# A nanobody against a SapC family protein

The starting design is a 118-residue nanobody (VHH) that sits against helices, strands and loops of a SapC family protein from Sphingomonadales. Nothing here is measured: every structure and every effect on binding is a model's prediction.

Target sequence: MADQLVALNSHEHRSLRLRQRHSEAAHFTEIMPSEFAGAAASCPILLAKSPETGAFYVGAMFGFKPGENLLSDHRDGAAPTYRTLDQQREGFYVSEDEIAIDPTCPRFSEYEGELLFDMDGRPATPLRHIRRVLTQLVTGKHESETFTATLLRLKLIEPIDISLNFDDGEKLVLQGLYTVSLDTVNELEDSAVLDLFRKGYLQLIYTMVGSLKHVSALAHIRNHRLSRAA

Starting nanobody: QVQLVESGGGLVQPGGSLRLSCVASGFTISRYDMNWFRQAPGKEREFVAGVSSVDGETYYADSVKGRFTVSRDDAKNTVYLQMNSLKPEDTGVYYCKRTLGVGQVDLWGQGTQVTVSS

Numbering runs sequentially along each chain, with no antibody scheme. In the binder's CDR3, Gly103 and Val105 form backbone hydrogen bonds with target Val94, a strand residue. Between and beside them, Val102 and Gln104 reach the target's helical Leu137 and Val138, and Arg98 and Lys97 form salt bridges with target Glu96 and Glu52. Framework Phe37 and Phe47 also rest against target Glu52. In CDR2, Tyr59 touches target Ala55, and Val54 lies along a target helix at Glu145, Thr146 and Ala149. Asp33 of CDR1 is near the same glutamate.

Each variant is compared with the baseline, the best design up to that point.

1. The Tyr59Val/Val102Tyr mutations are predicted to compromise affinity for the target severely. In the baseline, binder Tyr59 rests on target Ala55, and binder Val102 fits against target Glu30, Asp86 and Leu137. The variant cannot be placed reliably, so its contacts are unknown. Removing one ring may leave a gap and adding the other may crowd CDR3, but the effects cannot be separated.

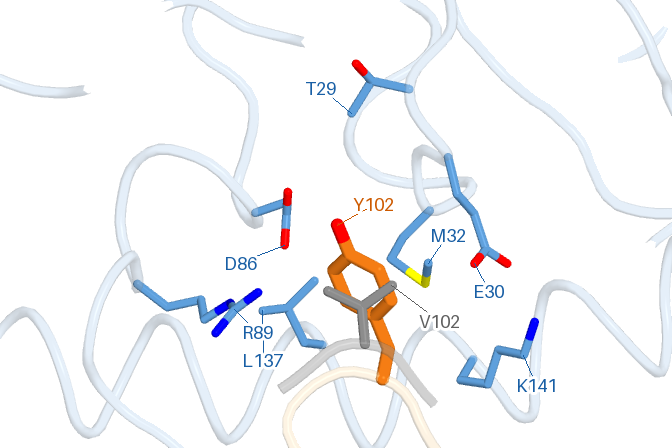
Val102Tyr near target Glu30, Asp86 and Leu137, with the old side chain gray, the new one orange and target residues blue. Only one of the repeated predictions is pictured each time, with dashes for its possible hydrogen bonds; the description keeps to bonds found in a majority of the models.

2. Ser53Tyr on the binder: predicted binding is sharply up against the baseline. The small CDR2 serine only grazes target Glu145. Tyrosine lies against that glutamate and hydrogen-bonds to both it and target His142, so a longer side chain with a polar tip probably spans a gap to the helix. The gain comes although binder Val102 loses contact with target Leu137. Tyr53 is carried forward.

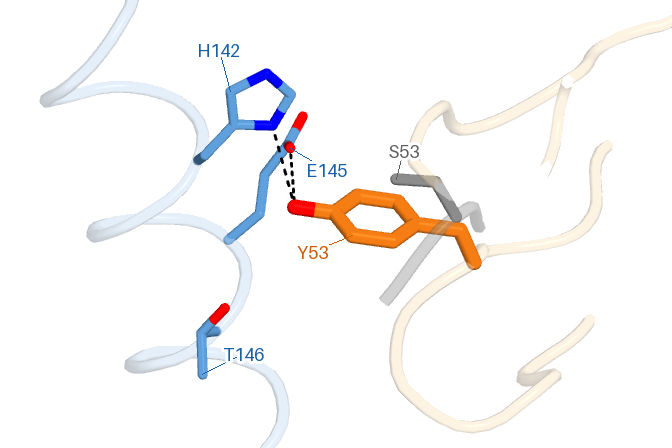
Ser53Tyr beside target His142, Glu145 and Thr146.

3. Taken together, Tyr53Ser/Arg98His appear to disfavor binding strongly in the model. They remove the tyrosine that bonds to target His142 and Glu145, and the CDR3 arginine that pairs with target Glu96. No dependable pose emerges. Histidine is shorter than arginine and usually neutral, making it a poor salt-bridge partner, but the return to serine could explain a large loss by itself.

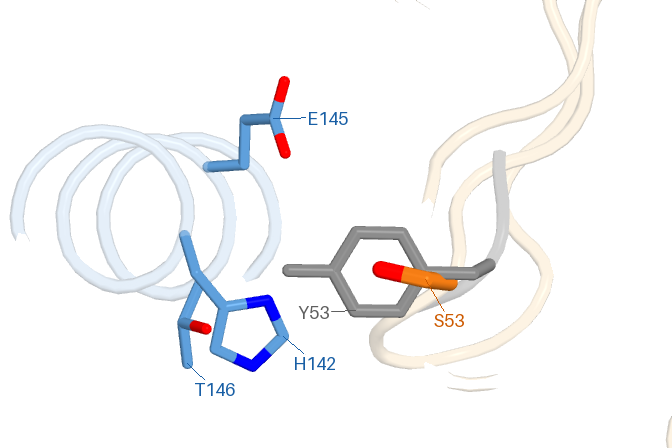
Tyr53Ser with target His142, Glu145 and Thr146.

4. The Gly103Thr mutation is predicted to cost a great deal of affinity. In the baseline, this CDR3 glycine bonds backbone to backbone with target Val94; with threonine, the nanobody's placement becomes uncertain. Glycine takes little room and adopts backbone angles that other residues resist, and either property could matter so close to the target strand.

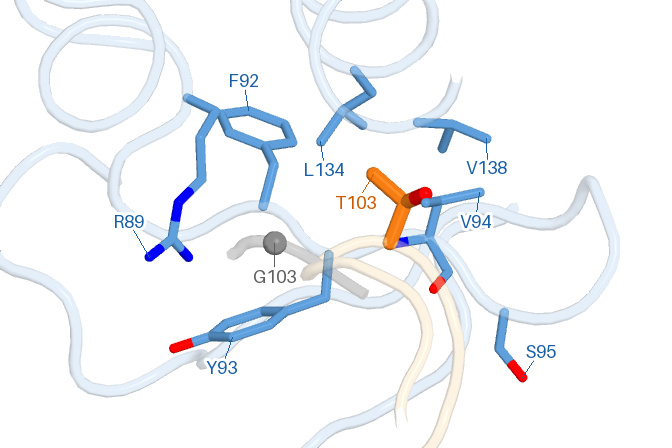
Gly103Thr laid onto the earlier design's pose, near target Arg89, Tyr93, Val94 and Val138.

5. Ser52Gln on the binder: computed binding is far below the baseline. This CDR2 serine has no consistent target contact, and glutamine only brushes target Ala55 and Glu145. Its neighbours change more: binder Tyr53 loses its hydrogen bond and packing with target Glu145, and binder Val54 leaves target Ala149. Although binder Val102 regains target Leu137, the longer side chain seems to unsettle CDR2 in this background.

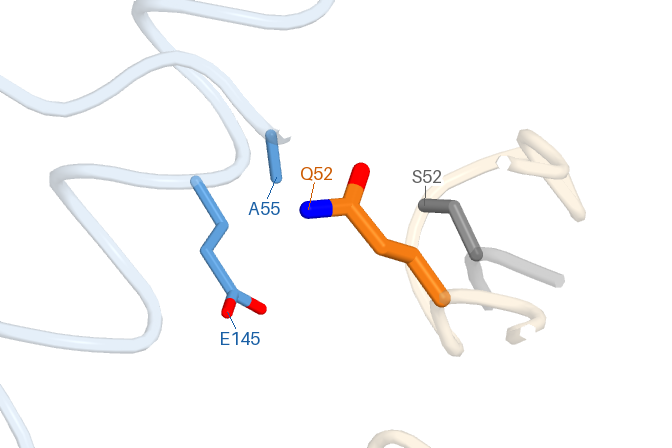
Ser52Gln near target Ala55 and Glu145.

6. Taken on its own, Asp33Asn appears to favor binding in the model. The CDR1 aspartate puts a negative charge near target Glu145. Asparagine has almost the same shape, but its neutral amide can donate a hydrogen bond, and it forms one with that glutamate. The likely benefit is that a repulsion becomes an attraction with no added bulk. Asn33 joins Tyr53 in the baseline.

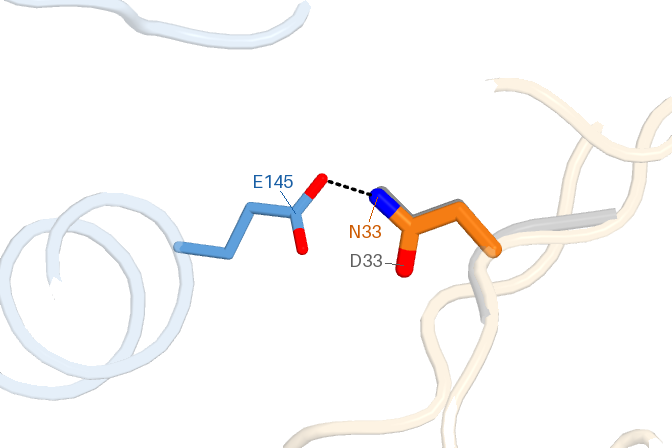
Asp33Asn beside target Glu145.

7. The Ser52Gln/Asp55Thr mutations compromise predicted affinity for the target. In the current baseline, Asp55 of CDR2 forms a salt bridge with target Arg153; threonine instead leans on target Ala149. Binder Gln52 hardly reaches target Glu145, and binder Tyr53 again loses its hydrogen bond to that residue. This pair alone cannot show which mutation is responsible.

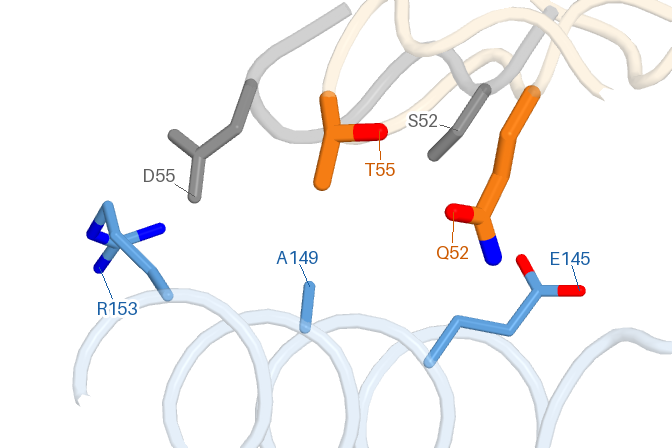
Ser52Gln/Asp55Thr with target Glu145, Ala149 and Arg153.

8. Asp55Thr on the binder: modelled binding is down against the baseline. Threonine again exchanges the salt bridge to target Arg153 for contact with target Ala149, and binder Val54 loses its hold on target Thr146. The mutation is therefore unfavorable without Gln52. The cost may lie in how a branched side chain fits against the helix, so the missing salt bridge need not be the cause.

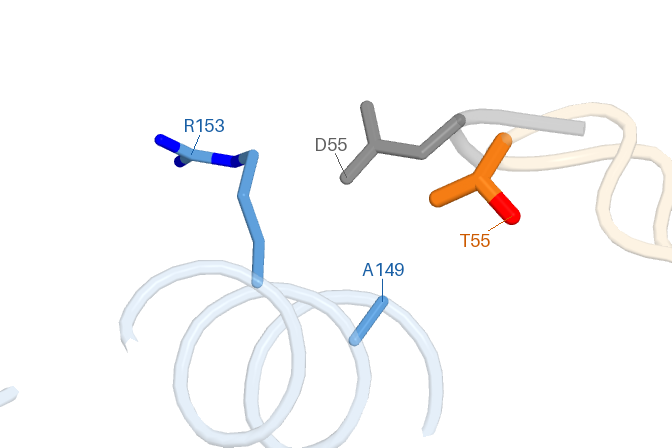
Asp55Thr near target Ala149 and Arg153.

9. Taken on its own, Tyr53Glu is predicted to disfavor binding strongly. Binder Tyr53 hydrogen-bonds to target Glu145 and to both the backbone and side chain of target His142. Glutamate keeps a bond to the histidine but brings its negative charge close to Glu145, while binder Tyr59 loses contact with target Gly54. Repulsion is a plausible cause, mirroring what Asp33Asn suggests.

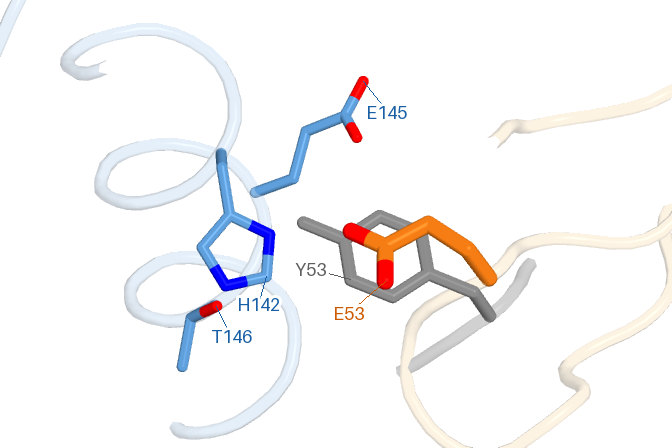
Tyr53Glu beside target His142, Glu145 and Thr146.

10. The Tyr53Ser/Glu57Ile mutations lower predicted affinity for the target. Serine only skims target His142 and Glu145, giving up tyrosine's hydrogen bonds. Further along CDR2, Glu57 rests on target Leu152; isoleucine keeps that contact and adds target Ala149, while binder Asp55 loses its salt bridge. Given variant 2, the lost tyrosine is the likelier cause, and the new nonpolar contact does not make up the difference.

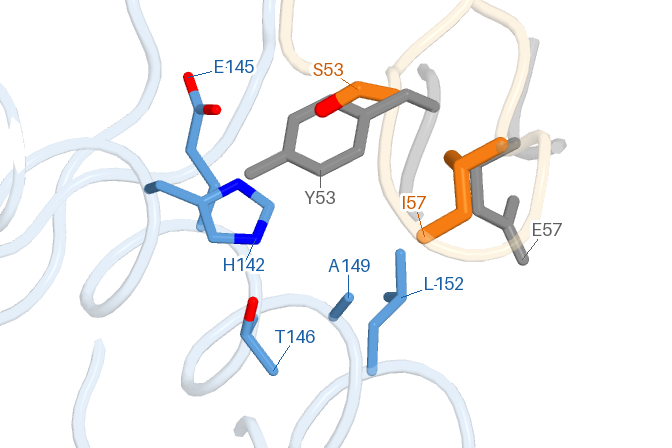
Tyr53Ser/Glu57Ile along target His142, Glu145, Ala149 and Leu152.

11. Ser52Gln/Glu57Ile on the binder: predicted binding is about level with the baseline. Gln52 lightly touches target Ala55, and Ile57 contacts target Ala149 in place of Leu152. This time binder Tyr53 keeps its bond to target Glu145 and also settles against target His142, which may be why glutamine is tolerated. Both Ile57 and Asn33 are new since variant 5, so neither can take sole credit. The pair is not carried forward.

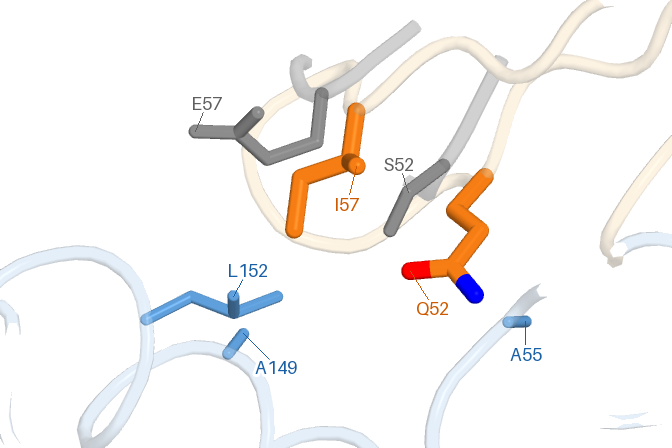
Ser52Gln/Glu57Ile with target Ala55, Ala149 and Leu152.

12. Taken on its own, Asp55Gly appears binding-neutral in the model. Glycine gives up the salt bridge to target Arg153 and makes no lasting contact in its place. That bridge seems dispensable, as surface ion pairs often are when water competes for both partners. The threonine in variant 8 therefore probably suffers from its shape or backbone preferences. The baseline keeps Asp55.

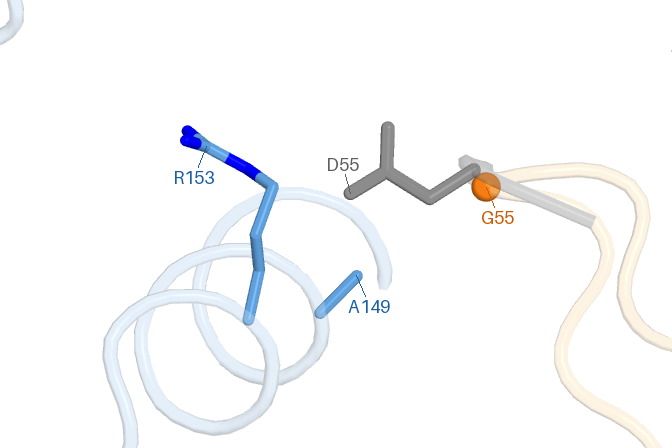
Asp55Gly near target Ala149 and Arg153.

13. The Val105Arg mutation is expected to compromise affinity for the target. Arginine preserves this CDR3 position's backbone bond to target Val94 and its contact with target Ser95, and it also reaches target Leu5. These contacts do not explain the loss. One possibility is that valine, which favors extended backbones, holds the strand pairing better than a long, flexible residue does.

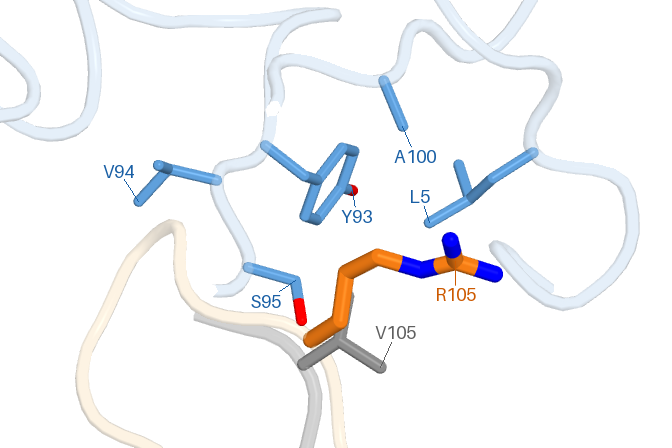
Val105Arg near target Leu5, Val94 and Ser95.

14. Gly103Leu/Gln104Tyr on the binder: computed binding is steeply down against the baseline. Leu103 keeps the backbone bond to target Val94 and presses on target Val94, Leu137 and Val138. Tyr104 retains glutamine's contact with target Val138 and adds Val94. Elsewhere, binder Tyr53 loses its bond to target Glu145, and binder Val102 leaves target Asp86. The added bulk may shift the nanobody, buying local contacts at the expense of overall fit.

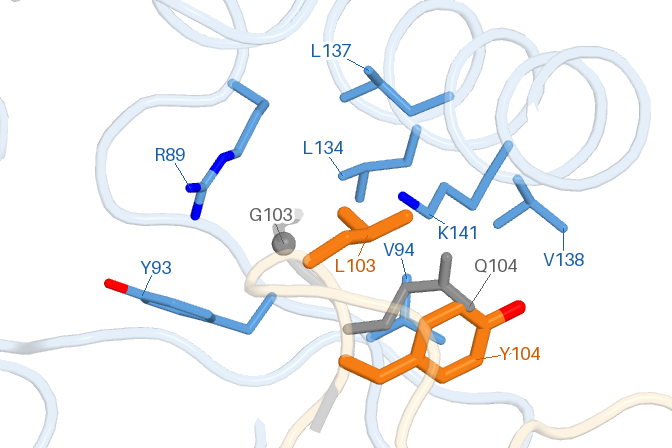
Gly103Leu/Gln104Tyr with target Val94, Leu137 and Val138.

15. Taken together, Tyr53Ser/Gln104Phe are predicted to disfavor binding strongly. Serine again forfeits the hydrogen bonds to target His142 and Glu145, while phenylalanine adds target Val94 to glutamine's contact with Val138. Binder Val54 and Val102 lose target Ala149 and Asp86, respectively. Both aromatic replacements at binder position 104 come with another suspect mutation, so their own effect remains unresolved.

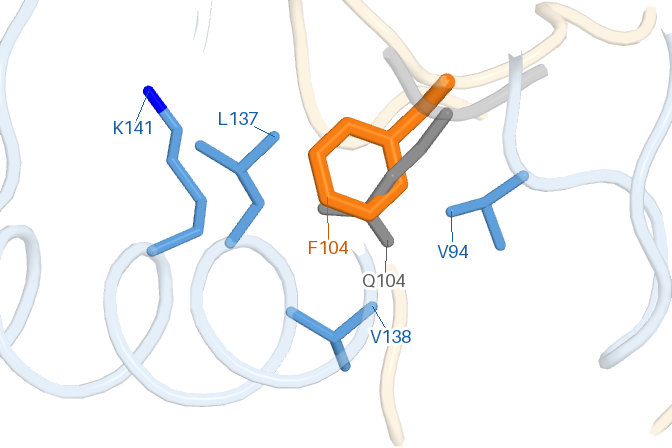
Gln104Phe near target Val94, Leu137, Val138 and Lys141.

16. The Gly103Ser mutation severely compromises predicted affinity for the target. Serine keeps the backbone bond to target Val94 and touches target Arg89 and Leu137, but binder Asp55 parts from target Arg153, and binder Val102 from target Asp86. Even this small side chain is poorly tolerated. Together with the threonine and leucine variants, it suggests that the position needs glycine's compactness or backbone freedom.

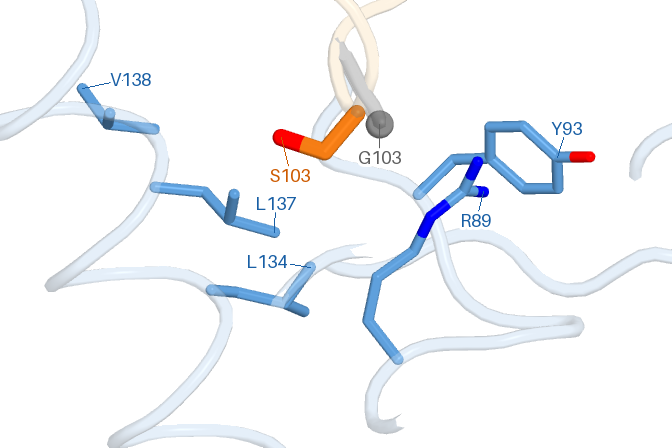
Gly103Ser near target Arg89, Tyr93, Leu137 and Val138.

17. Tyr53Arg/Glu57Ile on the binder: predicted binding is up against the baseline. Arginine replaces tyrosine's hydrogen bonds with a salt bridge to target Glu145 and lies against target His142. Ile57 contacts target Ala149 in place of Leu152. Binder Val102 gains target Leu137 and Lys141, while binder Val54 loses target Thr146 and Ala149, and binder Asp55 loses its salt bridge. A positive charge facing Glu145 fits the earlier pattern, but neither mutation is tested alone, so the gain belongs to the pair. Both are carried forward.

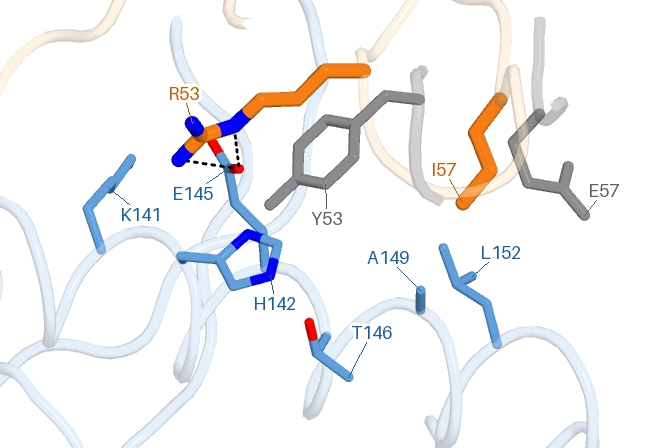
Tyr53Arg/Glu57Ile along target His142, Glu145, Ala149 and Leu152.

The best design overall is variant 17, which carries Asp33Asn/Ser53Arg/Glu57Ile relative to the start. It is predicted to bind far better than the starting nanobody, and its interface is modelled with confidence.

Final nanobody: QVQLVESGGGLVQPGGSLRLSCVASGFTISRYNMNWFRQAPGKEREFVAGVSRVDGITYYADSVKGRFTVSRDDAKNTVYLQMNSLKPEDTGVYYCKRTLGVGQVDLWGQGTQVTVSS

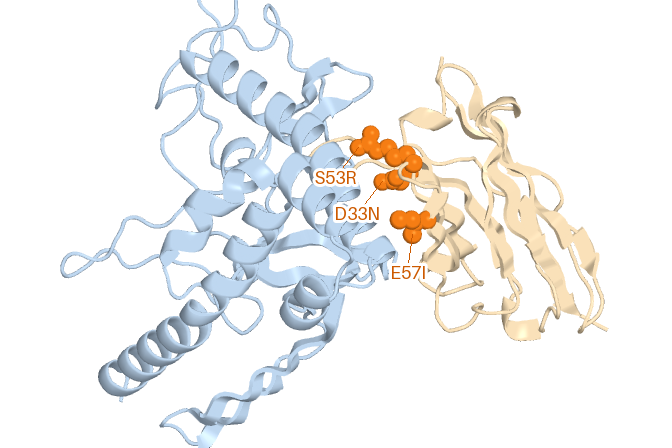
The whole final complex, with the target pale blue, the binder pale orange and the side chains that differ from the start as orange spheres.

The predictions favor a binder that complements target Glu145. That means neutral asparagine at binder position 33, and a long hydrogen-bond donor at 53 that also reaches target His142: tyrosine, or arginine paired with Ile57 on target Ala149. Acidic residues at 33 or 53 are disfavored, as is a short serine at 53. Binder position 55 accepts aspartate or glycine better than threonine, and serine is the safer choice at 52, where glutamine's effect depends on context.

In CDR3, the predictions favor preserving the backbone pairing with target Val94, with glycine at binder position 103 and valine over arginine at 105. The best design also keeps the salt bridges from binder Lys97 and Arg98 to target Glu52 and Glu96, and the packing of binder Phe37, Phe47, Tyr59, Val102 and Gln104, though no variant isolates their contributions. The main things to avoid are negative charge beside target Glu145 and added bulk at binder position 103, even when that bulk makes new contacts.